An arginine on a helix of the target, a bacterial Rrf2 family transcriptional regulator, sits in the middle of this site, and both helices of a 69-residue minibinder rest against it. All structures here are computed, as is every verdict on whether binding goes up, goes down or holds steady.

The target sequence is: MHITLEADYAVRIVNCLSQNRMRMDAKTIAANTGVTLRFSLKILRKLVAEGVVRSYKGTQGGYELARPASEISLGEVVEIVEGPITISRCVGSEDFQCTRVQDGECRFNKTYSEVAQMVREKLYNVHFGE

The starting binder is: SPKDGDEAEKLEYFKDFADIFDDIIDVLDRALKNGPKDEEELQRTIDQLEAYINMAKLLYEEFLEEFGQ

Here is the predicted structure of the unmutated complex.
Amino acid sequence: MHITLEADYAVRIVNCLSQNRMRMDAKTIAANTGVTLRFSLKILRKLVAEGVVRSYKGTQGGYELARPASEISLGEVVEIVEGPITISRCVGSEDFQCTRVQDGECRFNKTYSEVAQMVREKLYNVHFGE
Amino acid sequence: SPKDGDEAEKLEYFKDFADIFDDIIDVLDRALKNGPKDEEELQRTIDQLEAYINMAKLLYEEFLEEFGQ
């Protein structure tokens, strides 16, 4: 199981902005992170949409964090680009109806959900700027 | 082949453009349905649209630089 390439790139971009106190244009962000301009624009659009990054127009324009780096968690950046973090690839899937058999949740789904929650808690406790 | 790789990369640009336009439409649709509550929210909506339009312009410039004349 791997963090996707897009999530890694998003973390690089946010980290780059967190370490630079001035606005950076997209080409400079791409150069500093090693992410292509096309990919950088795709990720920046998602980060702007979710209020992590703010865009400014004009010759003094560019991108900067919309909130203090210390208030932006690793978990929220990952989930912005990946969607919700889940581990639930239950072997017994809903097609096998494990919860139906026992009139309760499948015991394996409960474990997977607990692990997913542990992963989320860890990622949400790590912030940029630390 | 190099030619096949170019066509695949061009398709990725087209998909990125389509995604930007979809996001612009979503912002406008929400604004038309709900309306901004105050001047501050209106300005945030405008800023978001300007960001997306600028991203589309930059993407187009990059596309022309890579595949243009």

That arginine is the target's Arg45. From the binder's first helix, Ile20 lies against it and Asp23 forms a salt bridge with it, while Tyr13 and Asp16 meet the target's Arg38. The second helix lays Tyr52, Met55, Leu58, Leu59 and Glu62 along the target's Arg45, Leu44, Tyr63, Leu41, Arg38 and Leu37. Each variant mutates the running best and is compared with it.

Changing glutamate 62 to aspartate improves predicted binding. The shorter acid still touches the target's Leu37, and the binder's Asp19 gains a salt bridge with Arg45. A small shift in seating may account for the benefit. Asp62 is carried forward.

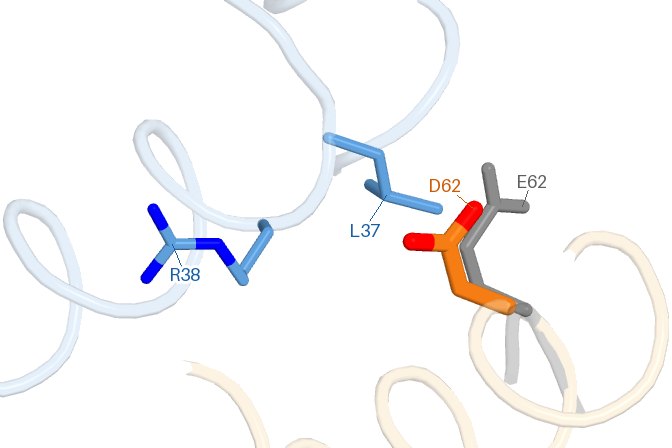
Glutamate 62 to aspartate beside Leu37 and Arg38, with the old side chain gray, the new one orange and target residues blue. Here and below, any dashes link polar atoms that lie close in one sampled model; only those that persist from model to model count as bonds in the text.

With leucine 59 to phenylalanine, predicted binding is greatly reduced. Leu59 fits against the target's Arg38 and Leu41, whereas the variant cannot be placed reliably. A rigid ring is probably too bulky here.

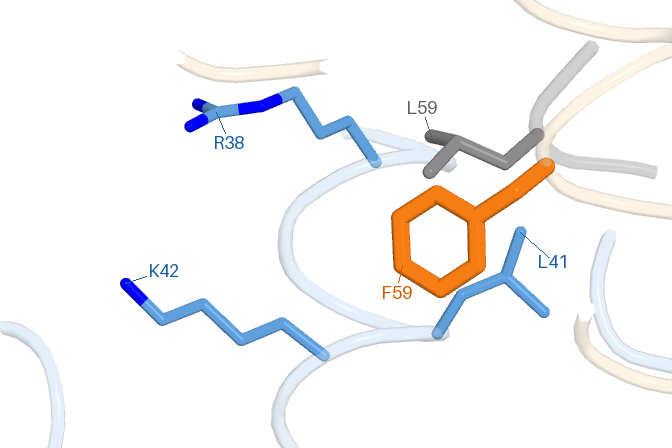
Leucine 59 to phenylalanine near the target's Arg38, Leu41 and Lys42.

Leucine 59 to tyrosine also reduces predicted binding sharply. Again no dependable complex emerges, so adding a hydroxyl does not rescue the ring. Leu59 stays.

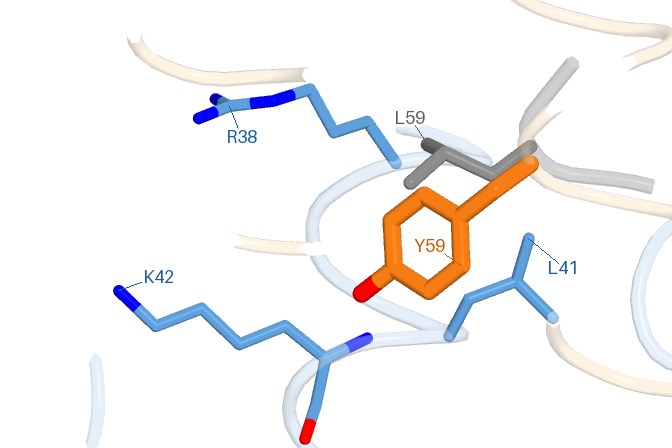
Leucine 59 to tyrosine near the target's Arg38, Leu41 and Lys42.

Pairing alanine 51 to methionine with leucine 58 to isoleucine leaves predicted binding essentially unchanged. Met51 settles against the target's Val48 and Ser55, which alanine only grazes, and Ile58 reaches Leu37 as well as Leu41. However, the binder's Ile20 loses Arg45 and its Met55 loses Leu41. Gains and losses may cancel, and neither mutation is kept.

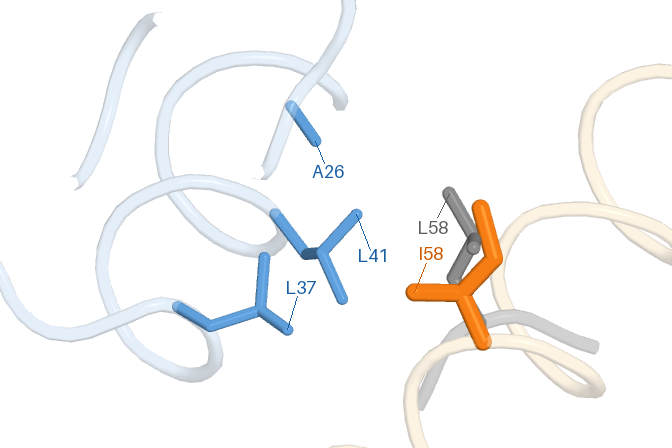
Leucine 58 to isoleucine among the target's Ala26, Leu37 and Leu41.

Predicted binding improves with glutamine 48 to lysine. Glutamine brushes the target's Ala49, and lysine brushes both Val48 and Ala49, contacts too faint to explain the gain. Lys48 joins the running best.

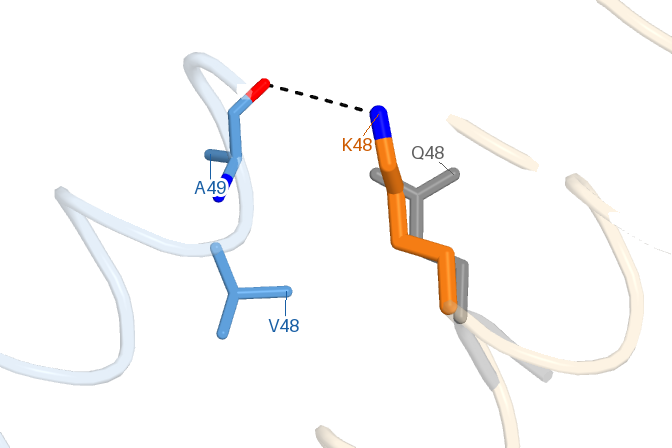
Glutamine 48 to lysine beside the target's Val48 and Ala49.

Threonine 45 to asparagine, together with asparagine 54 to aspartate, improves predicted binding again. The binder's position 45 has no stable partner either way, and position 54 still only skims the target's Tyr63, but Lys48 now rests on Val48. An extra acid may suit this basic surface, though the two effects cannot be separated. Both mutations are kept.

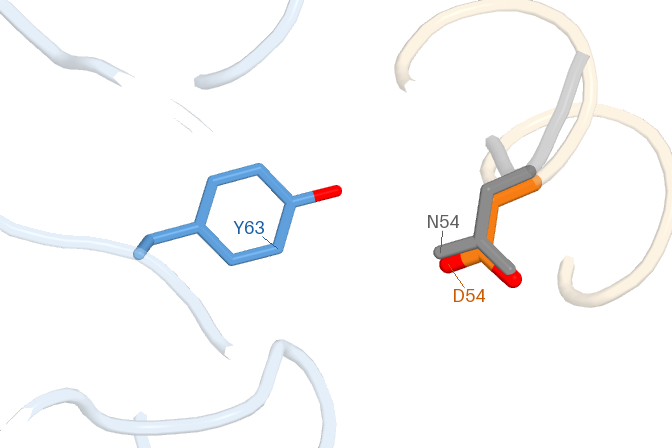
Asparagine 54 to aspartate near the target's Tyr63.

Combining glutamate 50 to proline, tyrosine 52 to arginine and leucine 59 to glutamate brings a large reduction in predicted binding. The original residues touch the target's Lys57, its Arg45 and Val48, and its Arg38 and Leu41, respectively, and the variant has no trustworthy placement. Each mutation is suspect: proline disrupts helices, arginine would face another arginine, and glutamate puts charge against a leucine.

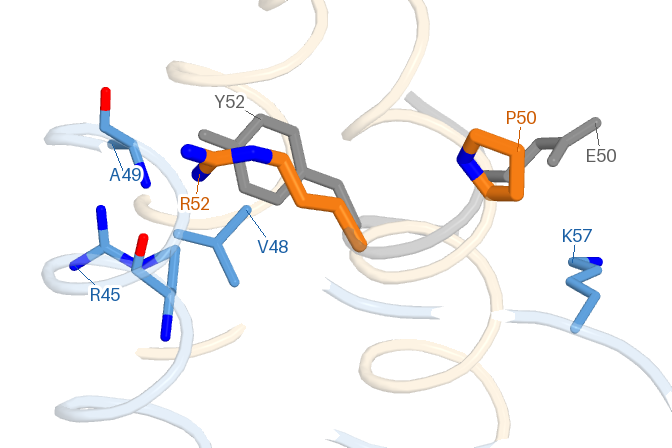
Tyrosine 52 to arginine and glutamate 50 to proline, overlaid on the earlier pose near the target's Arg45, Val48, Ala49 and Lys57.

Aspartate 19 to glutamate plus aspartate 62 to tyrosine reduces predicted binding. Glu19 keeps the salt bridge to the target's Arg45, and Tyr62 keeps the contact with Leu37. The binder's Asp54 gains a bridge to Lys57, while its Lys48 slips off Val48. Losing an acid near Arg38 could matter, but neither mutation is tested alone.

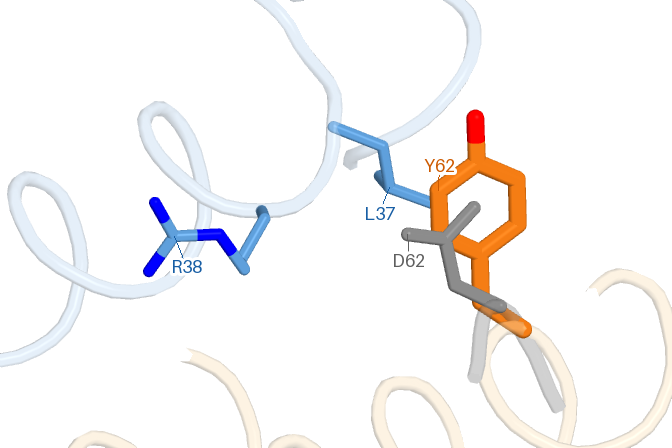
Aspartate 62 to tyrosine beside the target's Leu37 and Arg38.

When lysine 48 goes to glycine, predicted binding is reduced. In the running best, this lysine lies against the target's Val48 and Ala49 and hydrogen bonds to the Ala49 backbone. Glycine offers none of that and tends to loosen helices. New contacts from the binder's Asp19 to Arg45 and Met55 to Val48 apparently do not compensate.

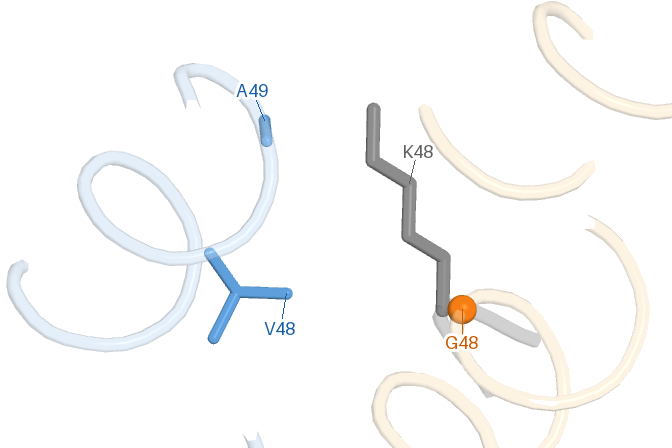
Lysine 48 to glycine beside the target's Val48 and Ala49.

A variant with glutamate 12 to aspartate, glutamate 50 to lysine and alanine 51 to leucine has much reduced predicted binding. Asp12 gains a salt bridge with the target's Arg38, and Leu51 presses against Val48, Ser55 and Tyr63. Yet Lys50 puts positive charge against Lys57, the binder loses its Asp19 bridge and Asp23 packing at Arg45, and Lys48 leaves Val48. Repulsion or crowding may outweigh the new contacts.

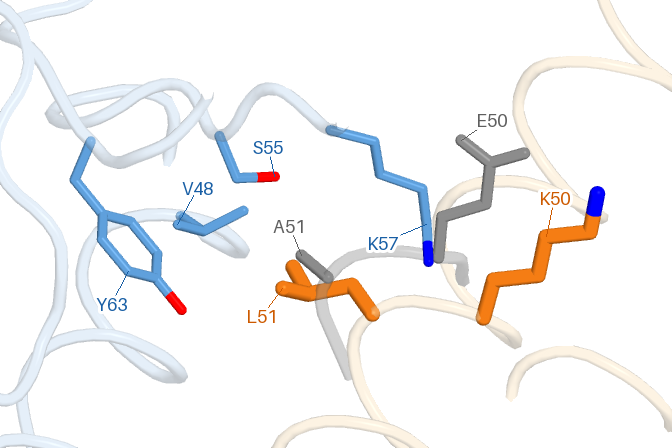
Alanine 51 to leucine and glutamate 50 to lysine near the target's Val48, Ser55, Lys57 and Tyr63.

Predicted binding falls steeply for aspartate 23 to proline with leucine 58 to phenylalanine. The originals engage the target's Arg45 and Leu41, respectively, but the variant's position is too uncertain to read contacts from. Proline removes a salt-bridging acid and may kink the first helix, while the ring's share is unknown.

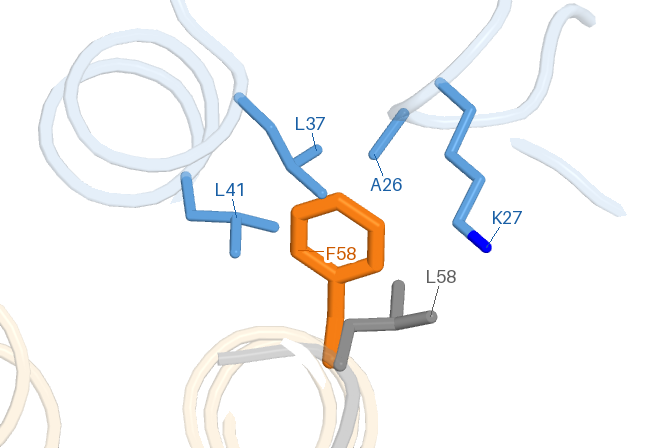
Leucine 58 to phenylalanine, overlaid on the earlier pose near the target's Ala26, Lys27, Leu37 and Leu41.

Aspartate 23 to serine, aspartate 38 to serine and glutamate 50 to asparagine together improve predicted binding. Ser23 stays against the target's Arg45, trading a salt bridge for a hydrogen bond, and Asn50 stays against Lys57. The binder's position 38, in a loop, has no regular partner before or after. Meanwhile its Asp19 adds packing on Arg45 and its Asp54 bridges to Lys57, so neighboring acids may be taking over. All three are kept, with no way to apportion credit.

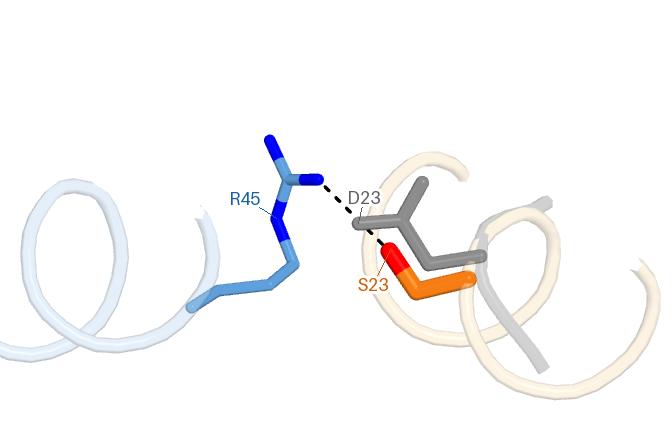
Aspartate 23 to serine beside the target's Arg45.

Alanine 51 to asparagine greatly reduces predicted binding. Where alanine just grazes the target's Ser55 and Tyr63, asparagine leans on the first and hydrogen bonds to the second. But the binder shifts, its Ile20 and Ser23 lose their packing on Arg45, and its Arg44 moves away from the like-charged Arg54. Since methionine was tolerated here alongside Ile58, polarity or shape seems a likelier problem than size alone.

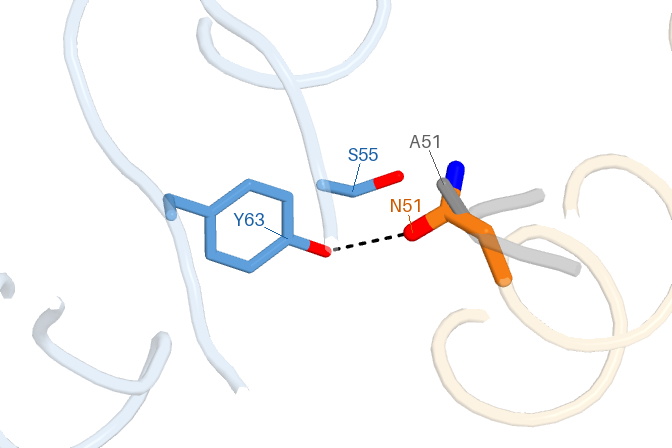
Alanine 51 to asparagine near the target's Ser55 and Tyr63.

With glutamate 12 to alanine, isoleucine 20 to leucine and leucine 59 to histidine, predicted binding is heavily reduced. Position 12 still skims the target's Arg38, Leu20 still meets Arg45, and His59 still meets Arg38 and Leu41. Only the contact from the binder's Arg44 to Arg54 disappears, which explains little. The earlier rings at 59 make histidine a plausible, unproven culprit.

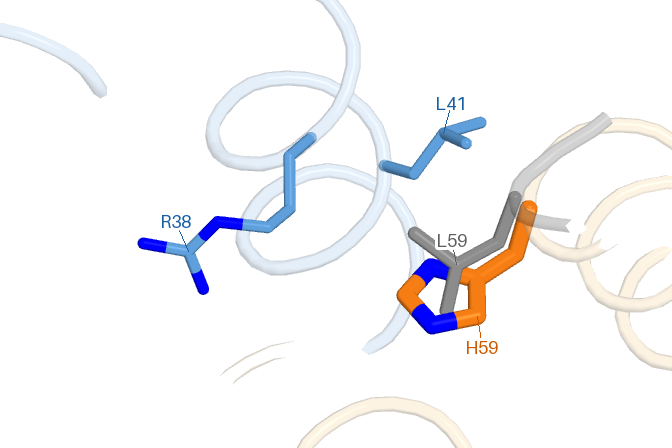
Leucine 59 to histidine beside the target's Arg38 and Leu41.

Leucine 58 to tryptophan reduces predicted binding. The larger side chain keeps the target's Leu41 and reaches Lys27, and the binder's Met55 picks up Val48, but the bridge from Asp54 to Lys57 is lost. The ring seems to fit only at its neighbor's expense, and Leu58 stays.

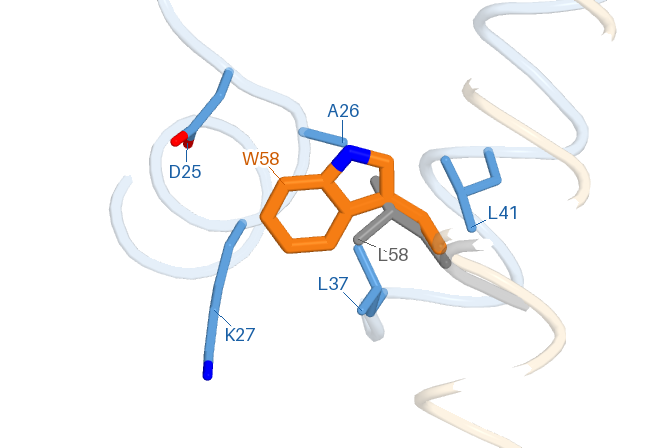
Leucine 58 to tryptophan among the target's Asp25, Ala26, Lys27, Leu37 and Leu41.

Aspartate 47 to glutamate, methionine 55 to lysine and leucine 58 to phenylalanine jointly cause a large drop in predicted binding. No credible arrangement is found. Asp47 hardly reaches the target's Ser55 and Leu58 rests on Leu41, whereas Met55 nestles among Leu41, Leu44, Arg45 and Tyr63. A positive charge in that largely nonpolar hollow is the likeliest cause, though it is not isolated.

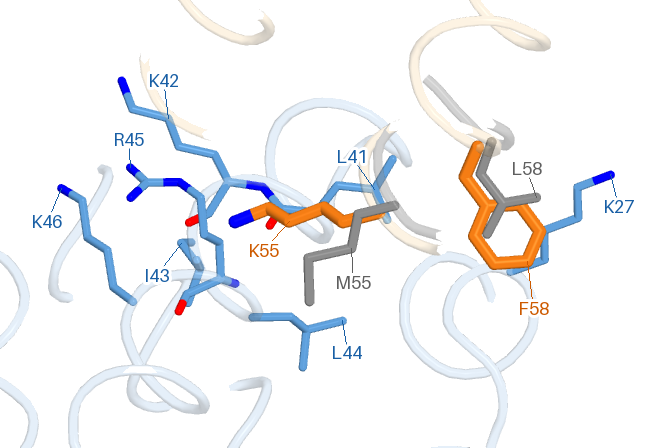
Methionine 55 to lysine and leucine 58 to phenylalanine, overlaid on the earlier pose near the target's Lys27 and Leu41 through Lys46.

For aspartate 19 to tryptophan with lysine 48 to histidine, predicted binding is far lower. The mutations remove the residues that bridge to the target's Arg45 and hydrogen bond to the Ala49 backbone, and the variant cannot be positioned with confidence. Either loss could contribute.

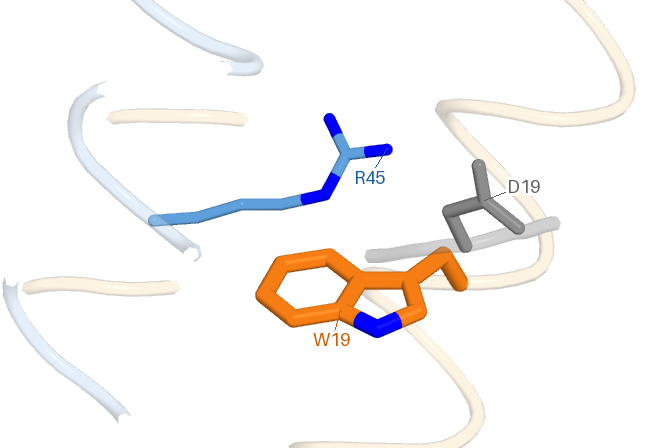
Aspartate 19 to tryptophan beside the target's Arg45.

The best design overall carries Ser23, Ser38, Asn45, Lys48, Asn50, Asp54 and Asp62. Its predicted binding is greatly improved over the start, and its interface is modelled with confidence.

Its sequence is: SPKDGDEAEKLEYFKDFADIFDSIIDVLDRALKNGPKSEEELQRNIDKLNAYIDMAKLLYEDFLEEFGQ

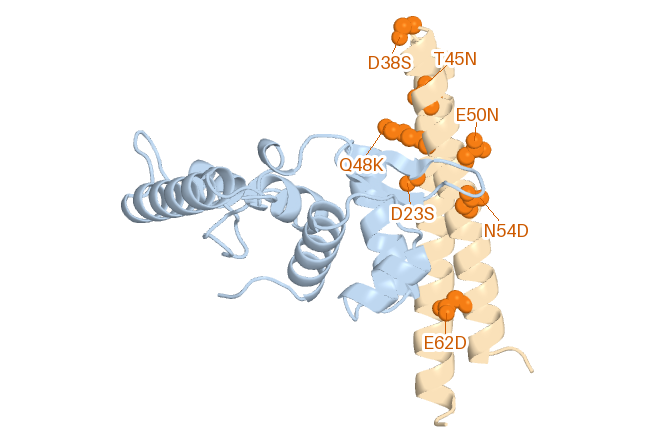
The final complex, with the target pale blue, the binder pale orange and side chains that differ from the start as orange spheres.

On this target, the predictions favor a compact nonpolar center edged with short polar side chains. The binder's Met55, Leu58 and Leu59 cover the target's Leu41 and its neighbors. Around them, the target's Arg45 is held by Asp19, Ile20, Ser23 and Tyr52, its Arg38 by Tyr13 and Asp16, and its Lys57 by Asn50 and Asp54. At the edges, aspartate is preferred to glutamate at binder position 62, lysine to glutamine or glycine at 48, and alanine is sufficient at 51.

The predictions most clearly disfavor aromatic rings at binder position 59 and asparagine at 51, with a lesser penalty for tryptophan at 58. Helical prolines, charges in the nonpolar center and positive residues facing the target's basic ones also look unfavorable, though they appear only in combinations. An added contact tends not to pay when it loosens the binder's hold on the target's Arg45.